Client: My target is the transcriptional regulator MraZ from Acetobacteraceae: MILRPSHTLPCVEAWPSAVFAHLTQPLDRLDMFSDEHDDLAAALYADAYPIDPDREGRIILPDFLREHAGLTDSATAAFMGVGRTFQIWEPKAAEQRRAEARLRSRRISLPTSQSGGAQ

My starting nanobody is: QVQLQESGGGLVQAGGSLRLSCAASGRTFRRYNMGWFRQAPGKEREFVAAIDSFVGRTYDADSVKGRFAISRDNAKNTVYLQMNSLKPEDTAVYYCAATRSIGWRRAGSPSHYWGQGTQVTVSS

Predicted structure:
């Protein structure tokens, strides 16, 4: 999996490697020895931290990611699913984020073509 | 820091196959981009293949495209080079390399870690 700091939220983004690979597809059109390739790759991988969980599903967050999410002194972390990715949060901050998301969703009609066209 | 040890080199007839292995020491192998380079006598060291640490993207030199395949096993801290359809011009010392840098244009940079090399000899 790939970890990186969220640009807008006090959390760590966690990407399955297969999902993150789709973001790298534009590299296929560039000469691998070109400055353009290296610049795009650097931008795509900025602050990205590749890691695999151990047999028990545990990961060790590096200090810069723990600090970004406010996890430096926390014994636990909260996980929130976001589409095909997930986020790693300090537990109290996660609860505040969930509460905010619930309030915002009251004003959003979710469009589905199969459920009668609510839009 | 990473230390690298290659194995699997040897003498093989043209048209044959070999698989090179590079064992890495250290808990940080997962974060390194890995590559293979080779150096024939009297020539500069040249790029052969690389695999990134992020999503496993592979890169191949044109001279080996379709014949060689790089892979990695992060659980074993090992990178492989499967070499098929070997030619006498593939005769060289093969070096494993590790870097945290993006791109392979600047092979030999101080940011690269190198193995000691393994000899591959392809007889006609």
């Amino acid at each position: 999996m790939i970890l990186r700091p969220s640009h807008t939220l006090p959390c760590v983004e966690a990407w399955p490697s297969a999902v993150f690979a789709h973001l790298t597809q534009p590299l296929d059109r560039l000469d691998m020895f070109s400055d353009e390739h290296d610049d795009l790759a650097a931008a795509l991988y900025a602050d990205a931290y590749p890691i695999d969980p151990d047999r028990e599903g545990r990961i060790i967050l590096p200090d810069f990611l723990r600090e970004h999410a406010g996890l430096t002194d926390s014994a636990t972390a909260a996980f929130m699913g976001v589409g095909r990715t997930f986020q790693i949060w300090e537990p109290k901050a996660a609860e505040q984020r969930r509460a905010e998301a619930r309030l915002r969703s009251r004003r959003i009609s979710l469009p589905t073509s199969q459920s009668g066209g609510a839009q | 820091q990473v230390q690298l040890q290659e194995s699997g080199g040897g003498l093989v007839q043209a048209g044959g196959s070999l698989r090179l292995s590079c064992a890495a020491s250290g808990r940080t192998f997962r974060r390194y981009n890995m590559g293979w380079f080779r150096q024939a006598p009297g020539k500069e060291r040249e790029f052969v293949a690389a695999i990134d640490s992020f999503v496993g993207r592979t890169y191949d030199a044109d001279s080996v495209k379709g014949r060689f395949a790089i892979s990695r096993d992060n659980a074993k801290n090992t990178v492989y080079l499967q070499m098929n359809s070997l030619k006498p011009e593939d005769t060289a010392v093969y070096y494993c390399a590790a870097t945290r840098s993006i791109g392979w244009r600047r092979a030999g940079s101080p940011s690269h870690y190198w193995g000691q090399g393994t000899q591959v000899t392809v007889s006609s």

What is the site like?

Consultant: On the target, helices supply F20, A21, T24, L27, Y45 and the acidic D28, D35 and D38. Strands contribute I2, Y49 and P50, and a loop presents M32 and F33. Numbering runs sequentially along each chain, with no antibody scheme. All structures and effects here come from computation on the interface, not from experiment.

Client: What does G103->S in the nanobody's CDR3 do?

Consultant: It scores above the start and becomes the working design. Glycine only grazes the target's D38, whereas serine hydrogen-bonds to it. A small hydroxyl suits a nearby carboxylate, which probably explains the gain.

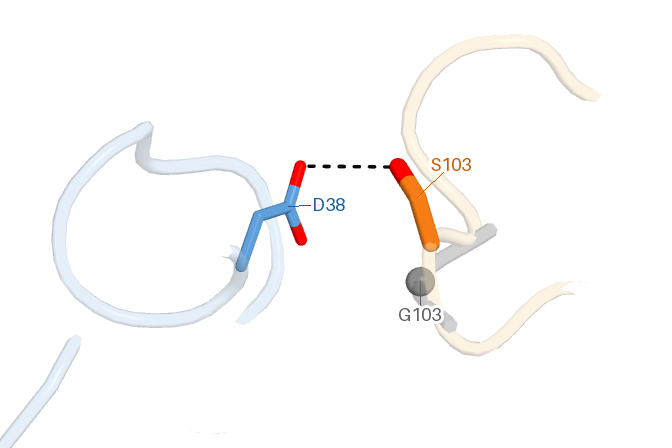
G103->S beside the target's D38, with the old side chain gray, the new one orange and target residues blue. Each close-up shows one of several predicted models, with close polar atoms joined by dashes; the discussion ignores those that don't recur across predictions.

Client: And R31->Q in CDR1?

Consultant: Predicted affinity holds level, so the working design stands. Both side chains lie against the target's Y49 and P50, and glutamine adds a hydrogen bond to the P50 backbone. The binder's R105 also settles against the target's D35, without net benefit. Position 31 apparently needs no positive charge.

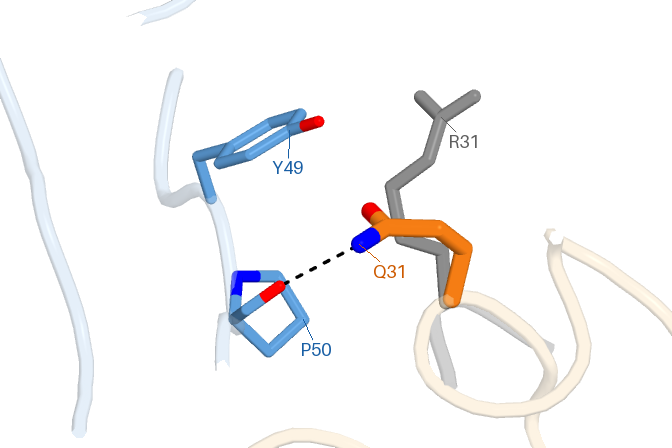
R31->Q with the target's Y49 and P50.

Client: What about D52->P/S53->E in CDR2?

Consultant: The pair scores far below the working design and is dropped. Originally the binder's D52 hydrogen-bonds to the target's Y45, and S53 brushes P50. The variant has no reliable placement, so its contacts are unknown. Proline cannot replace that bond and may distort the loop, but glutamate could share the blame.

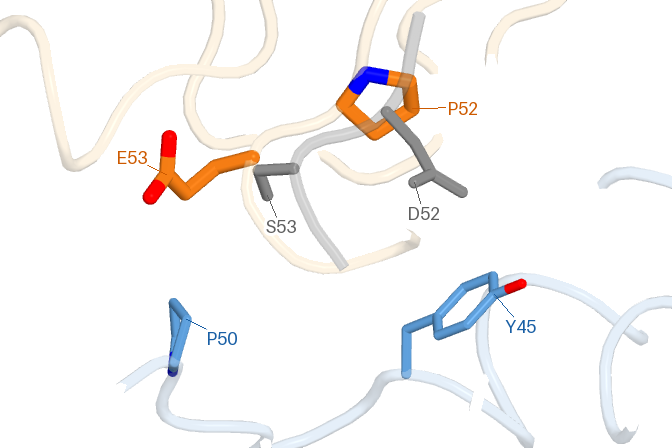
D52->P/S53->E with the target's Y45 and P50.

Client: How does R30->N in CDR1 fare?

Consultant: Predicted affinity falls, so arginine stays. R30 rests on the target's P50 and D52 and forms a salt bridge with that aspartate. Asparagine, shorter and neutral, only skims P50, I51 and D52. Reach and charge both seem useful here.

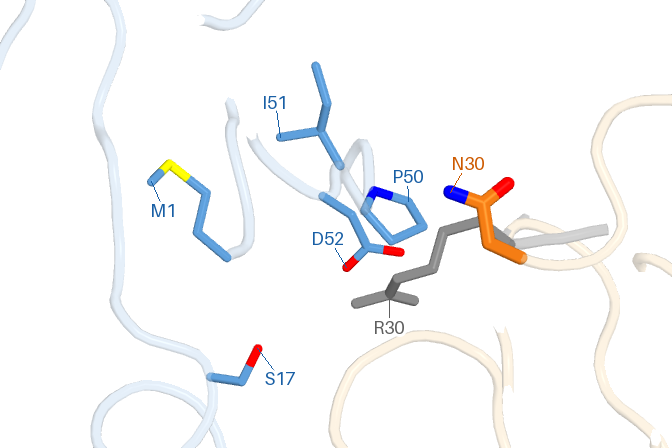
R30->N with the target's M1, S17, P50, I51 and D52.

Client: What happens with S53->R in CDR2?

Consultant: It is predicted to be tolerated, but is not adopted. Arginine makes as little contact with the target's P50 as serine does, and the binder's R31 loses its packing there. The long side chain evidently fits without contributing much.

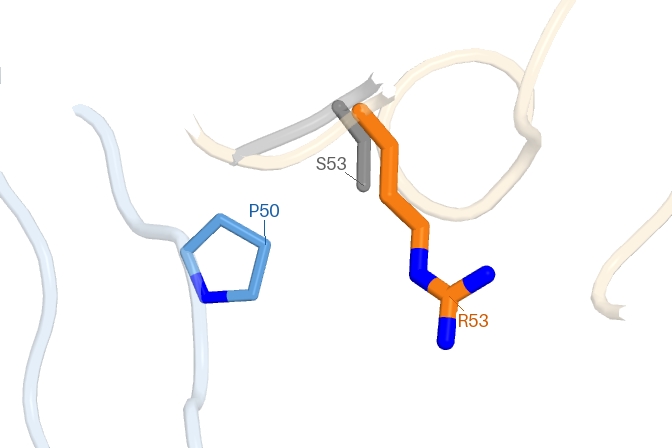
S53->R with the target's P50.

Client: And R31->A/F54->L/R57->S, across CDR1 and CDR2?

Consultant: This is predicted to be severely damaging and is discarded. In the working design, R31 lies on the target's Y49 and P50, and F54 nestles among I2, Y45, A48 and P50. R57 runs along T24 and L27, hydrogen-bonding to T24 and pairing with D28. No trustworthy complex emerges for the variant. Shrinking all three probably removes too much contact, though their shares cannot be separated.

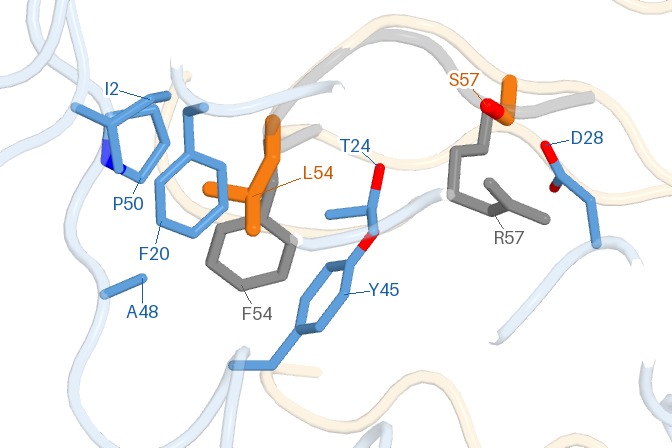
F54->L/R57->S with the target's I2, F20, T24, D28, Y45, A48 and P50.

Client: What does F54->Y do?

Consultant: It scores level with the working design, which keeps phenylalanine. Tyrosine sits against the same target residues, I2, Y45, A48 and P50. The ring seems to do the work, while the hydroxyl finds no evident partner.

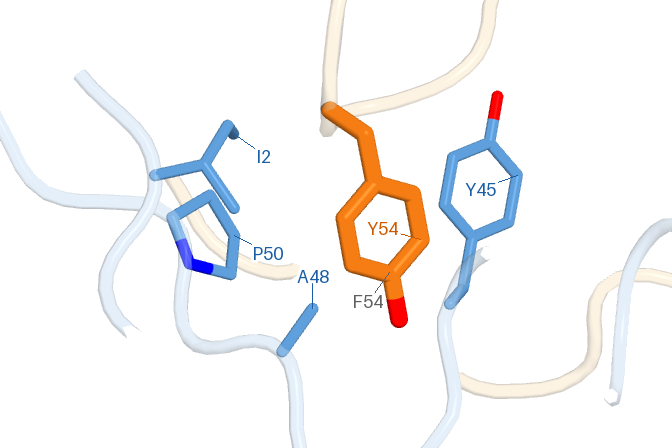
F54->Y with the target's I2, Y45, A48 and P50.

Client: What about R31->Q/S53->R together?

Consultant: Predicted affinity rises, and both mutations enter the working design. Q31 keeps the packing on the target's Y49 and P50 and again bonds to the P50 backbone. R53 now lies properly against P50, which serine only brushes. Neither mutation helps alone, so they appear to cooperate, perhaps because replacing R31 spares R53 a bulky, like-charged rival for that proline.

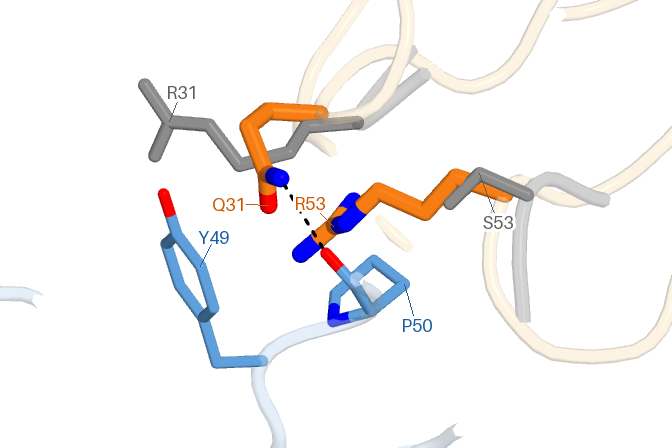
R31->Q/S53->R with the target's Y49 and P50.

Client: How does I102->H/R106->N in CDR3 compare?

Consultant: The pair is predicted to be tolerated, and the working design is unchanged. Isoleucine covers the target's A41 and A42, and histidine extends this to Y45 without a net gain. Neither residue at 106 contacts the target consistently.

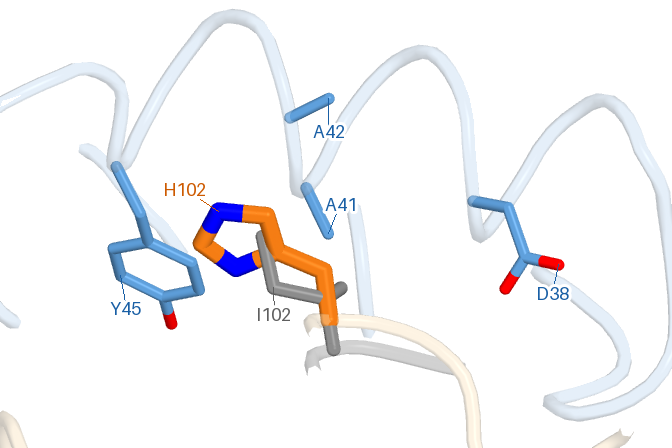
I102->H with the target's D38, A41, A42 and Y45.

Client: And I102->H by itself?

Consultant: Predicted affinity stays about the same, so isoleucine remains. Histidine touches the target's A42 and Y45 but gives up A41. This helical patch seems to accept a branched hydrocarbon or a polar ring about equally.

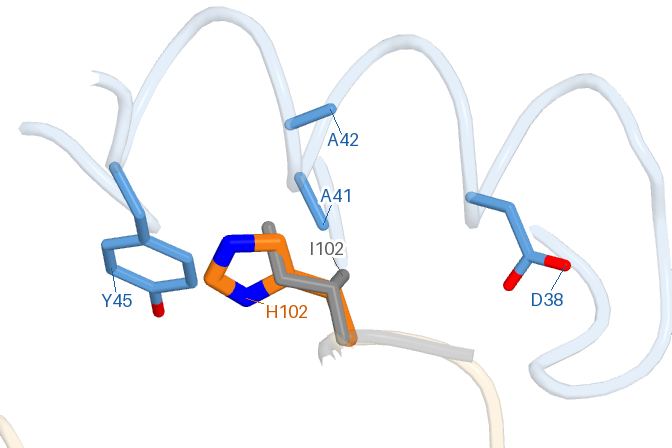
I102->H alone, with the target's D38, A41, A42 and Y45.

Client: What comes of R53->Y/Y59->D/R105->N, in CDR2 and CDR3?

Consultant: Predicted affinity falls sharply, and none is kept. Beforehand, R53 rests on the target's P50, while Y59 lies against M32 and H37 and hydrogen-bonds to H37. R105 packs against F33, bonds to its backbone and forms salt bridges with D35 and D38. The variant's position on the target is uncertain. Removing a positive charge and adding a negative one near this acidic stretch is a plausible cause, but no mutation is isolated.

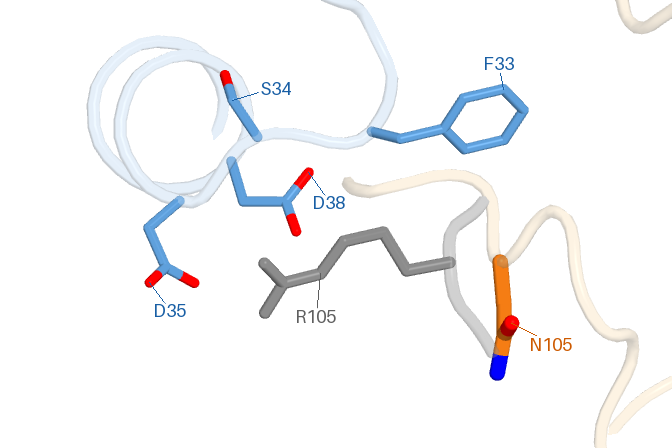
R105->N with the target's F33, S34, D35 and D38, the variant laid onto the earlier design's pose.

Client: What about F54->S/R57->M in CDR2?

Consultant: It scores far below the working design and is set aside. Serine keeps only the target's Y45 from the ring's contacts, losing I2, A48 and P50. Methionine lies against L27 and D28 but lacks arginine's salt bridge to D28 and hydrogen bond to the T24 backbone. The binder's R53 gains a bond to the target's A48 backbone, which apparently cannot offset the combined losses.

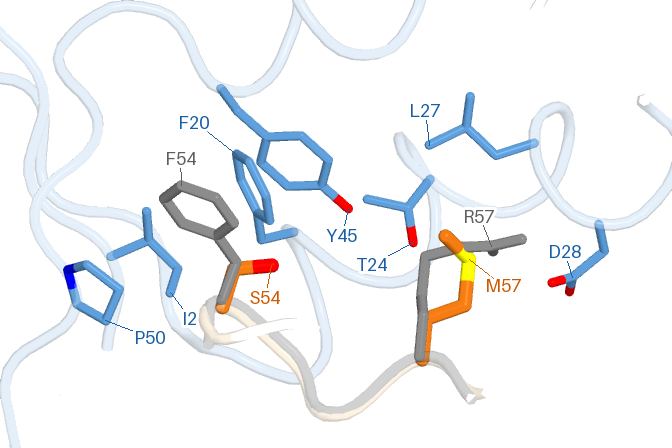
F54->S/R57->M with the target's I2, F20, T24, L27, D28, Y45 and P50.

Client: And I102->H/A107->T/H112->W in CDR3?

Consultant: This combination is predicted to be advantageous and becomes the working design. H102 adds the target's Y45 to isoleucine's contacts with A41 and A42, and the binder's W104 gains packing on the target's F33. Positions 107 and 112 make no lasting target contact before or after. Since I102->H alone is neutral, the other mutations may help by shaping the loop, but the contacts do not settle the cause.

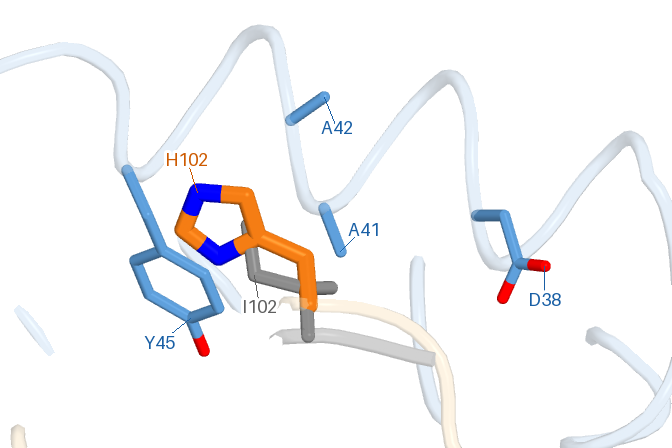
I102->H from this combination, with the target's D38, A41, A42 and Y45.

Client: What does F54->G do?

Consultant: Predicted affinity falls steeply, so phenylalanine stays. Where the ring packs among the target's I2, Y45, A48 and P50, glycine leaves only faint contact with I2, Y45 and P50. The binder's Q31 also loses its packing on P50, although R53 gains hydrogen bonds to the target backbone at Y45 and A48. This round isolates position 54 and suggests that such bonds cannot replace the ring's packing. Glycine may also loosen the loop.

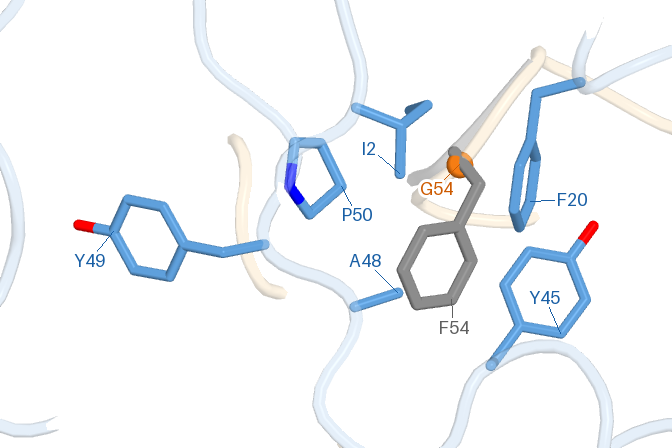
F54->G with the target's I2, F20, Y45, A48, Y49 and P50.

Client: How about R53->K/R57->E/Y59->N in CDR2?

Consultant: The set is predicted to be damaging and is not kept. Lysine preserves the packing on the target's P50. E57 loses arginine's contacts with T24 and L27 and places a negative charge beside D28, its former salt-bridge partner. N59 keeps M32 but loses H37.

Elsewhere, the binder's D52 loses its bond to the target's Y45, H102 leaves A42, and R105 loses its bond to the F33 backbone, while V55 gains contact with S17. Charge repulsion probably contributes, but the mutations share the outcome.

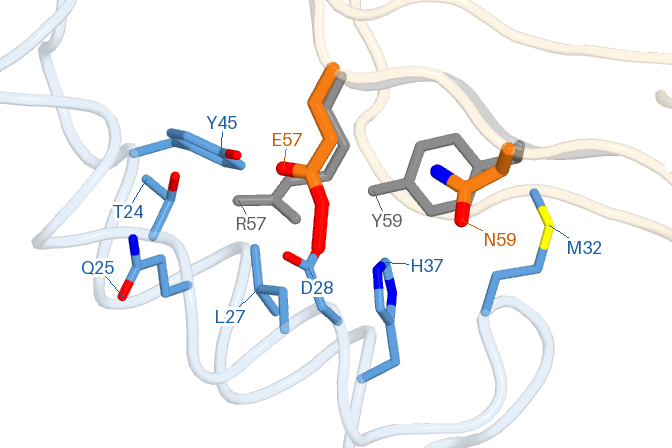
R57->E/Y59->N with the target's T24, Q25, L27, D28, M32, H37 and Y45.

Client: Which design comes out best overall?

Consultant: The one carrying R31->Q/S53->R/I102->H/G103->S/A107->T/H112->W. It scores far above the start, with a confidently predicted interface. Its sequence is: QVQLQESGGGLVQAGGSLRLSCAASGRTFRQYNMGWFRQAPGKEREFVAAIDRFVGRTYDADSVKGRFAISRDNAKNTVYLQMNSLKPEDTAVYYCAATRSHSWRRTGSPSWYWGQGTQVTVSS

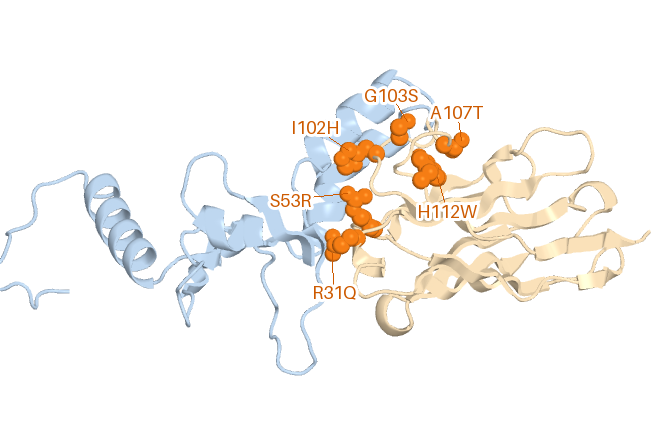
The whole final complex, with the target pale blue, the binder pale orange and side chains that differ from the start as orange spheres.

Client: So what does this target want from a binder?

Consultant: The predictions favor an aromatic ring at binder position 54, phenylalanine or tyrosine, among the target's I2, Y45, A48 and P50. They also favor suitable partners for the target's aspartates: R30 for D52 and a small hydroxyl at 103 for D38. R57 at D28 and R105 at D35 and D38 fit that pattern, although they are only ever changed alongside other residues. The same caution applies to the binder's D52 and Y59, which hydrogen-bond to the target's Y45 and H37.

Around the target's P50, Q31 and R53 are favored as a pair. Position 102 takes isoleucine or histidine, with histidine coming out ahead only alongside T107 and W112. The binder's F47 and W104 cover the target's M32 and F33, and V55 covers F20 and A21, though none of these is varied.

The predictions argue against stripping the ring from 54 or putting a short, neutral residue at 30. Less certainly, they disfavor proline at binder position 52 and acidic side chains facing the target's aspartates.